The target was [ribosomal protein uS5]-alanine N-acetyltransferase from Vibrionales, or possibly one domain of it.

Target sequence: MLSKPLPCIVTKRTRIEILPASDANLMCAFYAENKAHLAPWSPLCDADYYTENYWRNELESALNEYREGTNFKFVALNHDHTKIVGVVNFTGVIRGVFNACFLGYAIDDNHQQKGLMTEMLTAVIAHMFEEEGLHRIMANYMPANIASERVLTKLNFEHEGYARDYLKIAGKWEDHVLTALINDNA

Starting minibinder: MSAFEEIFRIFQYSPKNEDIRKLVKRRGISREELRKILRNILSSIPGMTDKNIDEYVDFLMSQ

Backbone model:
Amino acid sequence: MLSKPLPCIVTKRTRIEILPASDANLMCAFYAENKAHLAPWSPLCDADYYTENYWRNELESALNEYREGTNFKFVALNHDHTKIVGVVNFTGVIRGVFNACFLGYAIDDNHQQKGLMTEMLTAVIAHMFEEEGLHRIMANYMPANIASERVLTKLNFEHEGYARDYLKIAGKWEDHVLTALINDNA
Amino acid sequence: MSAFEEIFRIFQYSPKNEDIRKLVKRRGISREELRKILRNILSSIPGMTDKNIDEYVDFLMSQ
């Protein structure tokens, strides 16, 4: 089969793509610049995570997974393509009777102003419902992460449960609120 | 139901490590298969690395 065409999802402030490995420096810069502000919400990472070589390899894998339809790891850039402002990942994509996936995301510290994450998620969620045909997207967040709670609420994610010691984040087992969004058209 | 579908269900409905351990033992899920499944489900989380997945697999299989 010929390769699945790469998406370009344009929003008011961003272009959202499957980032090629040749742009690994942009991803490396994003995580280096945002290390401190993301650390409370992320698993512990060693120094390798902050290298261009790590991101070249990860972006190669992400492109292959996109082409296979098994994972969708989007990168949001400013319009002049000089800076990553956020990432939006859909993984655990399962078809058939589940027709669902898990959502994770991160935003640049200097873009934690009103509306950018909601703007990005609105566009990529629409892509997943309309172009990929998913029925259900699950997003889980730590109770202390008020910013995520607000974004998911604005996007009409509904509370479905609470998982104690769901994941080890920043060296500590952390509870998560479990939410989901249902595709009204599927 | 495949091993992926069963682990997916556990993560969907208030997951507990003990439930995953029991499933791994009951189904005889190999380390390699468990790693692939967990990487698939958990890699949406920014900062979730292959090393983190390997450590979690080790944790689940060492008990």
């Amino acid at each position: 089969m010929l390769s699945k065409p790469l998406p370009c999802i344009v929003t008011k402030r961003t272009r959202i793509e499957i980032l090629p490995a040749s742009d690994a420096n942009l991803m490396c810069a994003f995580y280096a610049e945002n290390k401190a502000h993301l650390a409370p919400w992320s698993p512990l990472c060693d120094a390798d995570y902050y290298t261009e070589n790590y991101w070249r390899n990860e972006l190669e894998s992400a492109l292959n997974e996109y082409r296979e339809g098994t994972n969708f790891k989007f990168v949001a850039l400013n319009h002049d393509h000089t800076k990553i402002v956020g990432v939006v990942n859909f993984t655990g994509v399962i078809r058939g009777v589940f027709n669902a996936c898990f959502l994770g995301y991160a935003i640049d510290d200097n873009h934690q102003q009103k509306g950018l994450m909601t703007e990005m998620l609105t566009a990529v969620i629409a892509h997943m419902f309309e172009e990929e045909g998913l029925h259900r997207i699950m997003a889980n967040y730590m109770p202390a992460n008020i910013a995520s709670e607000r974004v998911l609420t604005k996007l009409n994610f509904e509370h479905e449960g609470y998982a104690r010691d769901y994941l080890k984040i920043a060296g500590k087992w952390e509870d998560h609120v479990l939410t989901a969004l249902i595709n009204d058209n599927a | 139901m495949s091993a992926f579908e069963e682990i997916f269900r556990i993560f969907q409905y208030s997951p507990k490590n003990e439930d995953i351990r029991k499933l791994v033992k009951r189904r005889g899920i190999s380390r390699e298969e468990l790693r692939k499944i967990l990487r698939n489900i958990l890699s949406s989380i920014p900062g979730m690395t292959d090393k983190n997945i390997d450590e979690y697999v080790d944790f689940l299989m060492s008990q």

All structures and binding outcomes here were computed, and none was measured experimentally.

The first mutant combined Glu5Asp, Ile41Trp, Pro46Phe and Asp50Gln. Binder Glu5 lay against target Ile94 and Phe98, Ile41 against target Phe102, and Pro46 against target Tyr31, Tyr105 and Ala106, while Asp50 sat near the target's like-charged Glu58. Predicted affinity fell sharply. No reliable binding pose emerged, perhaps because the bulky rings at 41 and 46 did not fit.

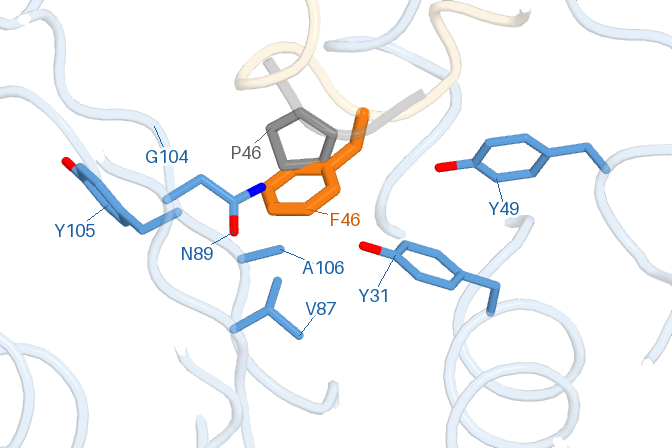
Pro46Phe near target Tyr31, Tyr105 and Ala106, with the old side chain gray, the new one orange and target residues blue. Dashes in these pictures mark polar contacts in a single prediction; the text goes by what most predictions agree on, which may be fewer bonds.

Gln12Asp, Tyr13Phe and Asn40Asp were tried next. In the binder's first helix, Gln12 touched target Met138 and Tyr13 had no stable partner; in its third, Asn40 hydrogen-bonded to target Thr91 and Gly92. The combination was predicted to be beneficial and became the parent sequence. Asp12 formed a salt bridge with target Arg136, despite the nearby Glu160, and Asp40 added a hydrogen bond to target Asn71. Either could have explained the gain, whereas Phe13 only grazed target Leu178.

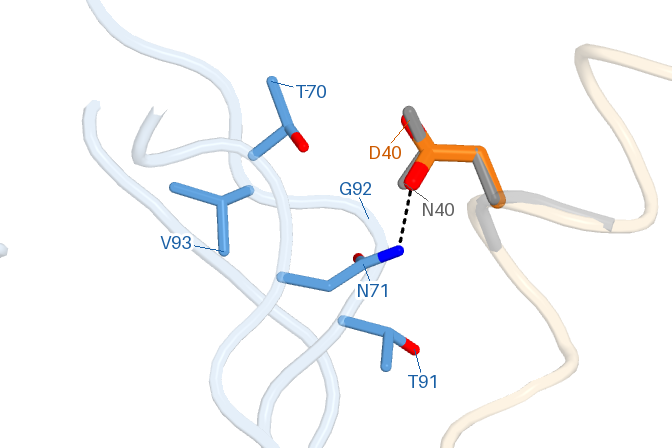
Asn40Asp beside target Asn71, Thr91 and Gly92.

Phe8Arg, Ile41Asn and Leu42Arg made hydrophobic positions polar. Phe8 had nestled among target Ile94, Phe98, Ala100, Phe102 and Met138, with Ile41 also on Phe102 and Leu42 on target Leu167. The modelled interaction got much weaker. The binder could no longer be placed with confidence, probably because charged and polar groups give up water for little return on a nonpolar surface.

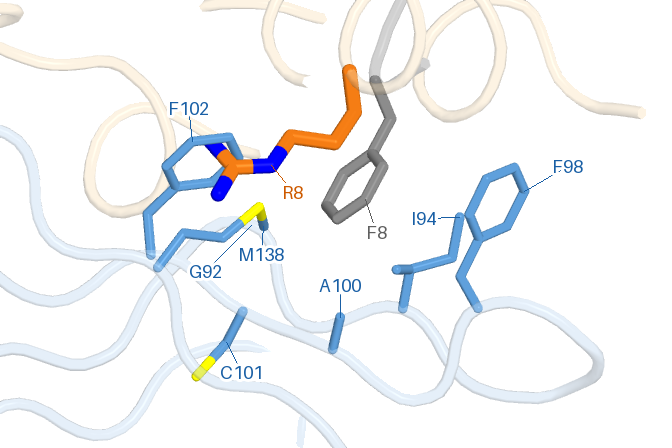
Phe8Arg, overlaid on the parent's pose, among target Ile94, Phe98, Phe102 and Met138.

Another mutant carried Phe4Met, Ile41Pro, Met48Arg and Tyr56Gln. Phe4 had rested on target Gly92 and Ile94, Met48 on target Pro43 and Leu167, and Tyr56 on target Trp173; Ile41 made a backbone hydrogen bond to target Thr91. These changes were predicted to be highly damaging. No dependable pose was found. Proline may have distorted the third helix, and the polar replacements probably suited their hydrophobic partners poorly.

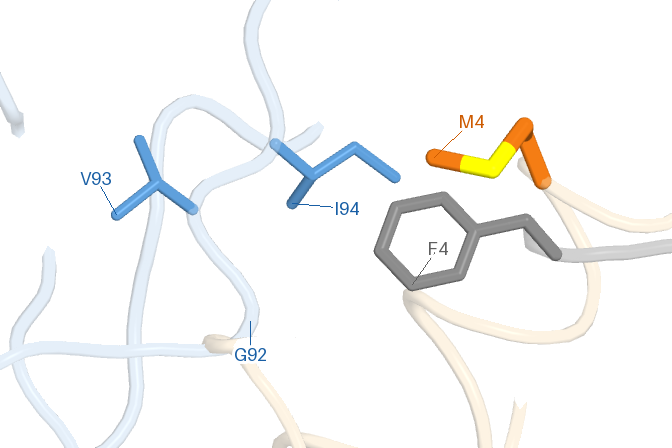
Phe4Met, overlaid on the parent's pose, next to target Gly92 and Ile94.

Phe8Met and Asn17Phe were combined with the reversions Asp12Gln and Asp40Asn. Phe8 occupied the target's hydrophobic patch, Asn17 brushed target Asp165 and Trp173, and the aspartates engaged target Arg136 and Asn71. Predicted affinity rose, making this the parent sequence. Met8 fitted against target Gly92, Ile94, Phe98 and Phe102, and Phe17 packed on Trp173. Gln12 now hydrogen-bonded to target Asn140, Glu160 and the Thr179 backbone, while binder Phe13 reached target Phe98 and Arg136. The added packing and hydrogen bonds apparently outweighed the lost salt bridge.

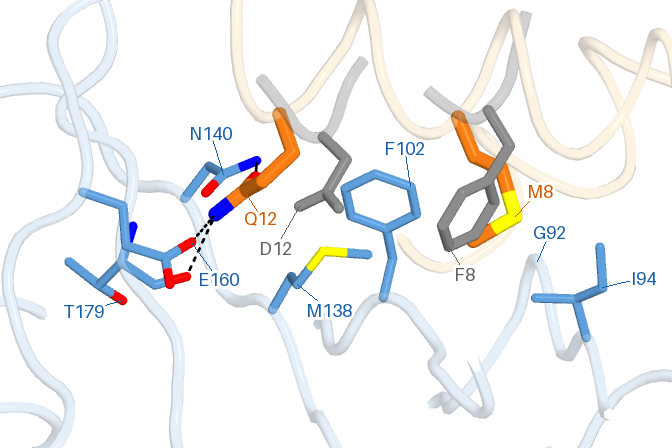
Phe8Met and Asp12Gln with target Ile94, Phe102, Met138, Asn140 and Glu160.

Phe11Leu, Gln12Lys, Pro15Gly and Ser43Arg followed. Phe11 had contacted target Tyr166, Gln12 held its hydrogen-bond network, Pro15 lay on target Ala163, Tyr166 and Leu178, and Ser43 sat loosely near target Lys73. The set was expected to reduce affinity greatly. Lys12 and Arg43 formed salt bridges with target Glu160 and Glu58, but also approached the target's positive Arg136 and Lys73, respectively. Repulsion may have offset the attraction, while Gly15 gave up most of proline's packing.

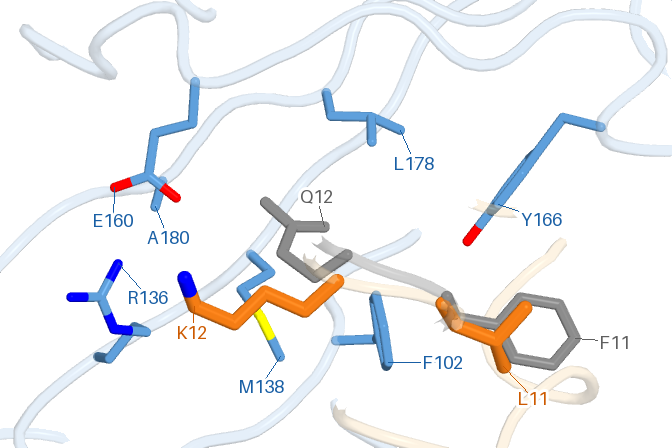
Gln12Lys and Phe11Leu near target Arg136, Glu160 and Tyr166.

Pro15Glu, Phe17Leu and Ser44Val altered the proline on target Tyr166, the ring on target Trp173 and a loop serine bonded through its backbone to target Asn89 and Thr91. The result was predicted to be neutral, so the parent sequence stayed. Glu15 made only glancing contact, and Leu17 still met Trp173. Val44 lost the Thr91 bond but reached target Phe102 and Leu103, so gains and losses may have cancelled.

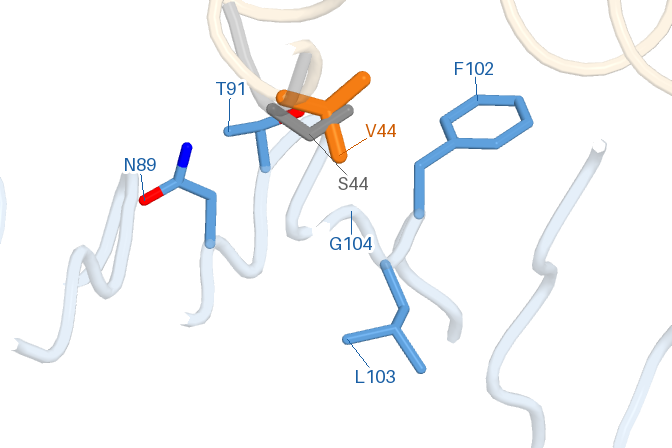
Ser44Val beside target Asn89, Thr91, Phe102 and Leu103.

Gln12Ala, Pro15Ile, Ile41Leu and Pro46Thr came next. Gln12 had bonded to target Asn140 and Glu160, while Pro15, Ile41 and Pro46 packed on target Tyr166, Phe102 and Tyr105, among others. Predicted affinity dropped steeply. Ile15 and Leu41 preserved their predecessors' contacts, but Ala12 lost the hydrogen bonds and Thr46 retained only target Tyr31. Those losses were the likeliest causes.

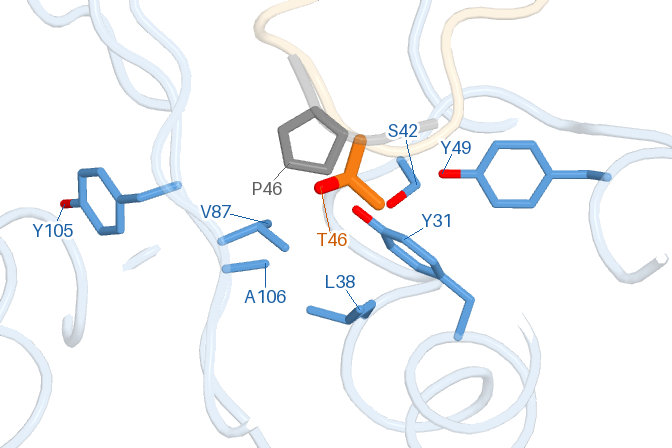
Pro46Thr among target Tyr31, Tyr105 and Ala106.

Met8Leu, Phe17Met and Tyr56Phe all left their positions hydrophobic. Met8 had reached target Phe98, Phe17 and Tyr56 flanked target Trp173, and Tyr56 also touched target Leu167 and bonded to the Lys168 backbone. The mutant was predicted to be strongly deleterious. Leu8 no longer met Phe98, Met17 left Trp173, and Phe56 kept only Trp173. Reduced packing on these target aromatics may have been responsible.

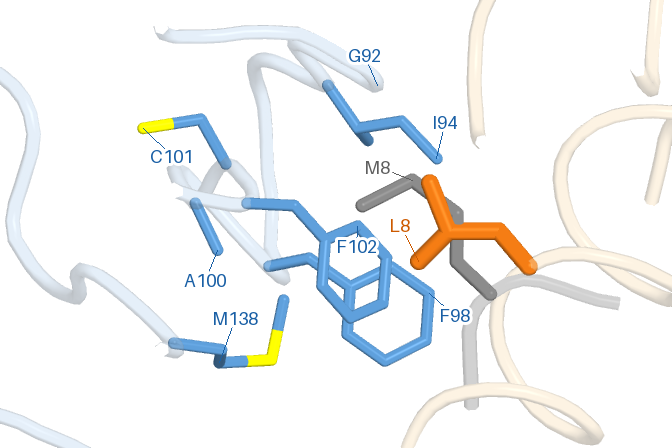
Met8Leu facing target Ile94, Phe98 and Phe102.

In the next mutant, the changes were Phe11Met, Phe13Asn, Phe17His and Asn40Tyr. The phenylalanines had contacted target Tyr166, Phe98 and Trp173, respectively, and Asn40 bonded through its backbone to target Thr91 and Gly92. The modelled interaction weakened. Tyr40 spread across target Thr70, Asn71 and Val93, and His17 stayed on Trp173, but both Asn13 and binder Met8 lost touch with Phe98. Uncovering that ring possibly cost more than the tyrosine gained.

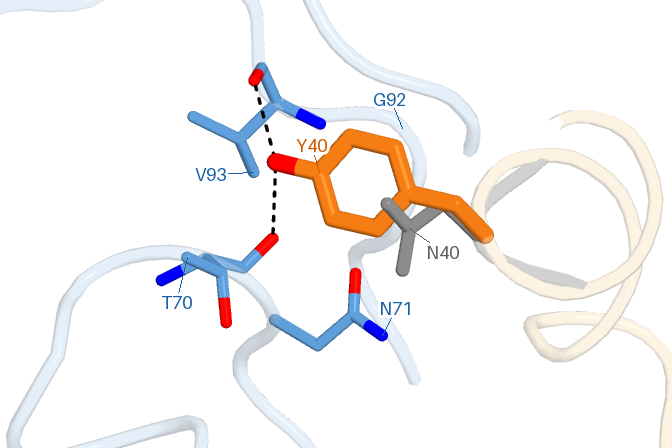
Asn40Tyr alongside target Thr70, Asn71, Gly92 and Val93.

Phe4Met, Arg9Met, Asp19Asn and Tyr56Phe were then tested together. Phe4 had lain on target Gly92 and Ile94, Arg9 on target Phe98, and Tyr56 on target Leu167 and Trp173; Asp19 had no lasting contact. The changes were expected to enhance affinity and were carried forward as the parent sequence. Met4 kept Gly92, Met9 kept Phe98, Phe56 kept Trp173, and Asn19 remained unengaged. The contacts did not clearly explain the gain, though uncharged methionine may suit Phe98 better than arginine. Evidently Phe4Met and Tyr56Phe could be accommodated, despite their earlier appearances in weaker mutants.

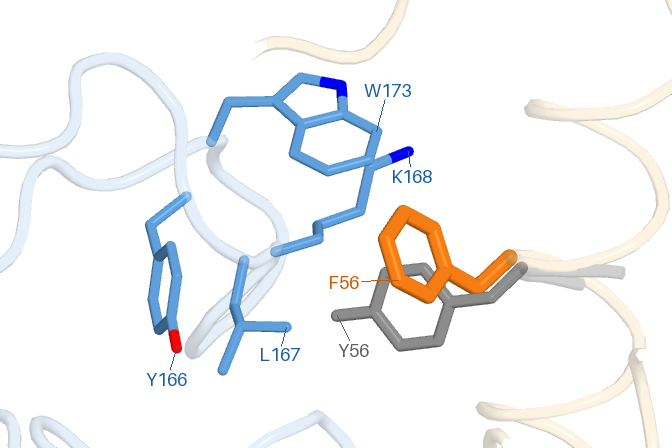
Tyr56Phe near target Leu167, Lys168 and Trp173.

Glu5Lys, Phe11Leu and Pro15Gly changed a residue resting on target Ile94 and a pair surrounding target Tyr166. Predicted affinity fell. Lys5 shifted to target Phe98 and Leu11 stayed on Tyr166, adding a backbone hydrogen bond, but Gly15 hardly touched the surface. Glycine's flexibility and missing side chain were plausible costs, as was the loss of the ring at 11.

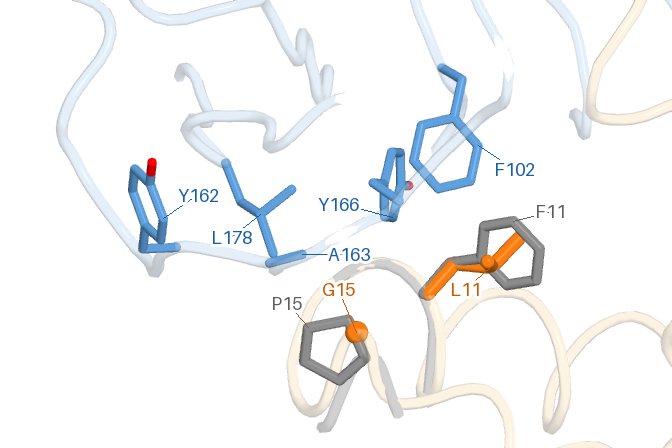
Pro15Gly and Phe11Leu around target Ala163, Tyr166 and Leu178.

A further mutant combined Met8Phe, Ser43Asn, Ile45Phe and Phe56Ala. Met8 sat in the patch around target Phe98, Ser43 hydrogen-bonded to target Lys73, Ile45 skimmed target Pro43 and Leu167, and Phe56 lay on target Trp173. This was predicted to be very damaging. Phe45 gained packing on target Leu167 and His176, but Phe8 missed Phe98 and Asn43 lost the hydrogen bond. Both Ala56 and binder Phe59 were out of contact with Trp173, suggesting that the fourth helix had lost its anchor.

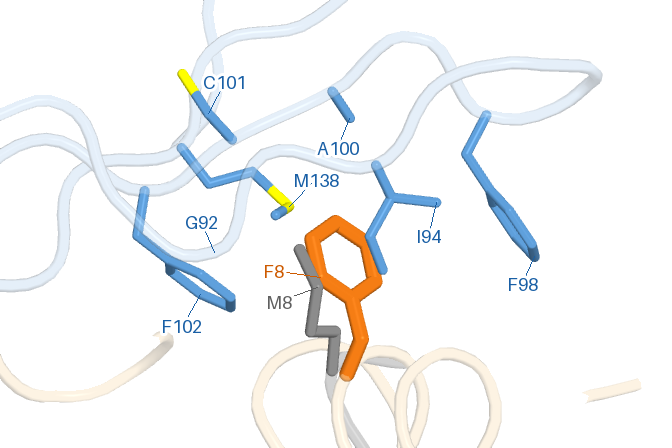
Met8Phe among target Ile94, Phe98, Phe102 and Met138.

Met8His, Met9Ser and Ile41Val replaced the methionines on target Phe98 and the isoleucine on target Phe102. They were predicted to be deleterious. His8 hydrogen-bonded to the target's Gly92 backbone and Val41 retained isoleucine's contacts, but neither His8 nor Ser9 touched Phe98. A polar bond seemed a poor substitute for hydrophobic cover here.

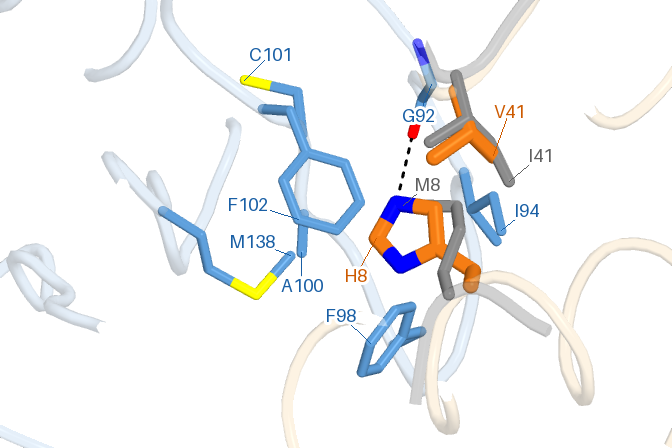
Met8His and Ile41Val near target Gly92, Phe98 and Phe102.

Phe11Leu was also tried with Gln12Phe and Ser44Gly. Phe11 had packed on target Tyr166, Gln12 bonded to target Asn140, Glu160 and Thr179, and Ser44 fitted against target Asn89 and Thr91. The modelled interaction got weaker. Leu11 and Gly44 were left with only backbone bonds. Phe12 packed broadly from target Phe102 to Leu178, but probably covered polar groups without satisfying them.

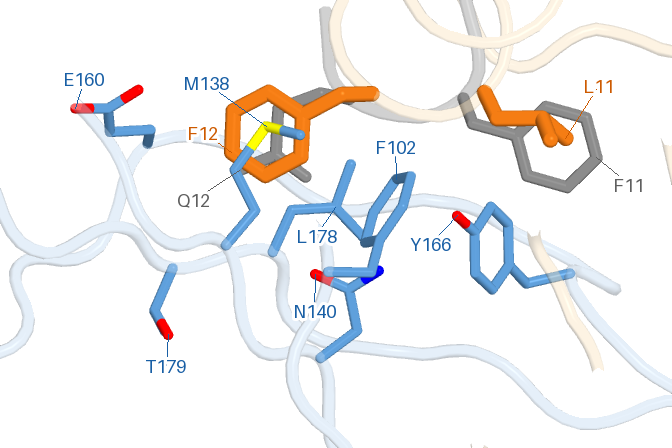
Gln12Phe and Phe11Leu with target Met138, Asn140, Glu160 and Tyr166.

Glu5Ala, Gln12Phe, Asn40Ala and Phe56Leu affected contacts with target Ile94, Glu160, Gly92 and Trp173, respectively. A large fall in affinity was predicted. Ala5 still touched Ile94 and Ala40 made backbone bonds to target Thr91 and Gly92, but Phe12 again lacked glutamine's hydrogen bonds and Leu56 scarcely reached Trp173. The latter changes seemed the more likely causes.

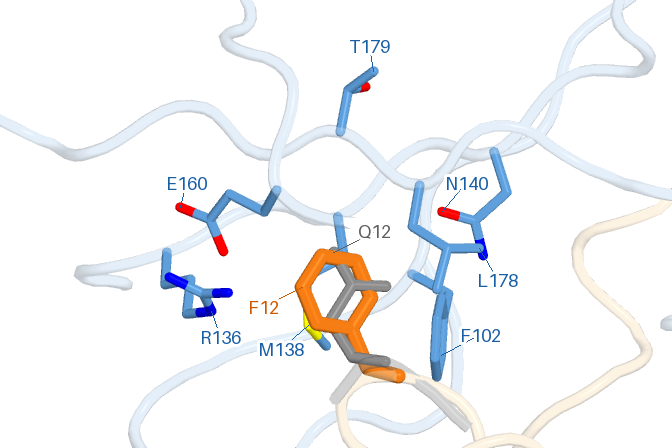
Gln12Phe among target Met138, Asn140, Glu160 and Thr179.

The best design overall carried Phe4Met, Phe8Met, Arg9Met, Tyr13Phe, Asn17Phe, Asp19Asn and Tyr56Phe. Its interface was modelled with confidence, and its predicted affinity was far above that of the start.

Final sequence: MSAMEEIMMIFQFSPKFENIRKLVKRRGISREELRKILRNILSSIPGMTDKNIDEFVDFLMSQ

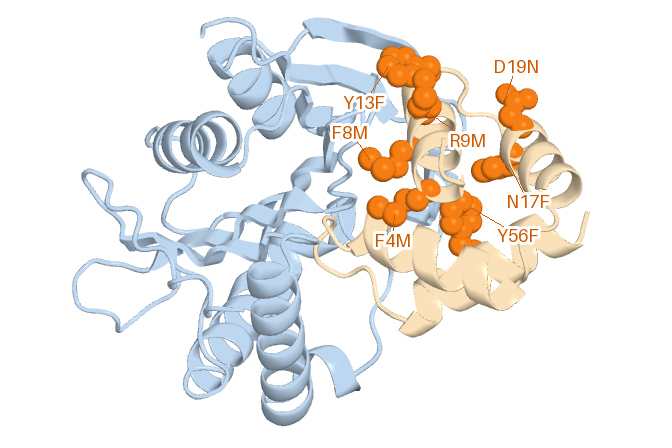
The final complex, with the target pale blue, the binder pale orange and side chains differing from the start as orange spheres.

Because changes always came in groups, preferences at single positions remained inferences. The predictions favored hydrophobic cover of target Ile94, Phe98 and Phe102, supplied by binder Met8, Met9, Phe13 and Ile41. They favored an aromatic ring at binder position 56 against target Trp173, supported by Phe59 and a hydrophobic residue at 17, along with Phe11 on target Tyr166 and Pro46 against target Tyr31 and Tyr105. Binder position 12 did best with glutamine bonding to target Asn140, Glu160 and Thr179, although aspartate paired with target Arg136 also appeared in an improved design. Backbone bonds from binder residues 40, 41 and 44 held the target's Asn89 to Gly92 stretch.

The predictions disfavored polar or charged residues at binder positions 8, 41 and 42, glycine at 15, nonaromatic residues at 56, and positive charges placed beside target Arg136 or Lys73. Every mutant that replaced Phe11, Ile41 or Pro46 was predicted to bind more weakly, so these were best left in place.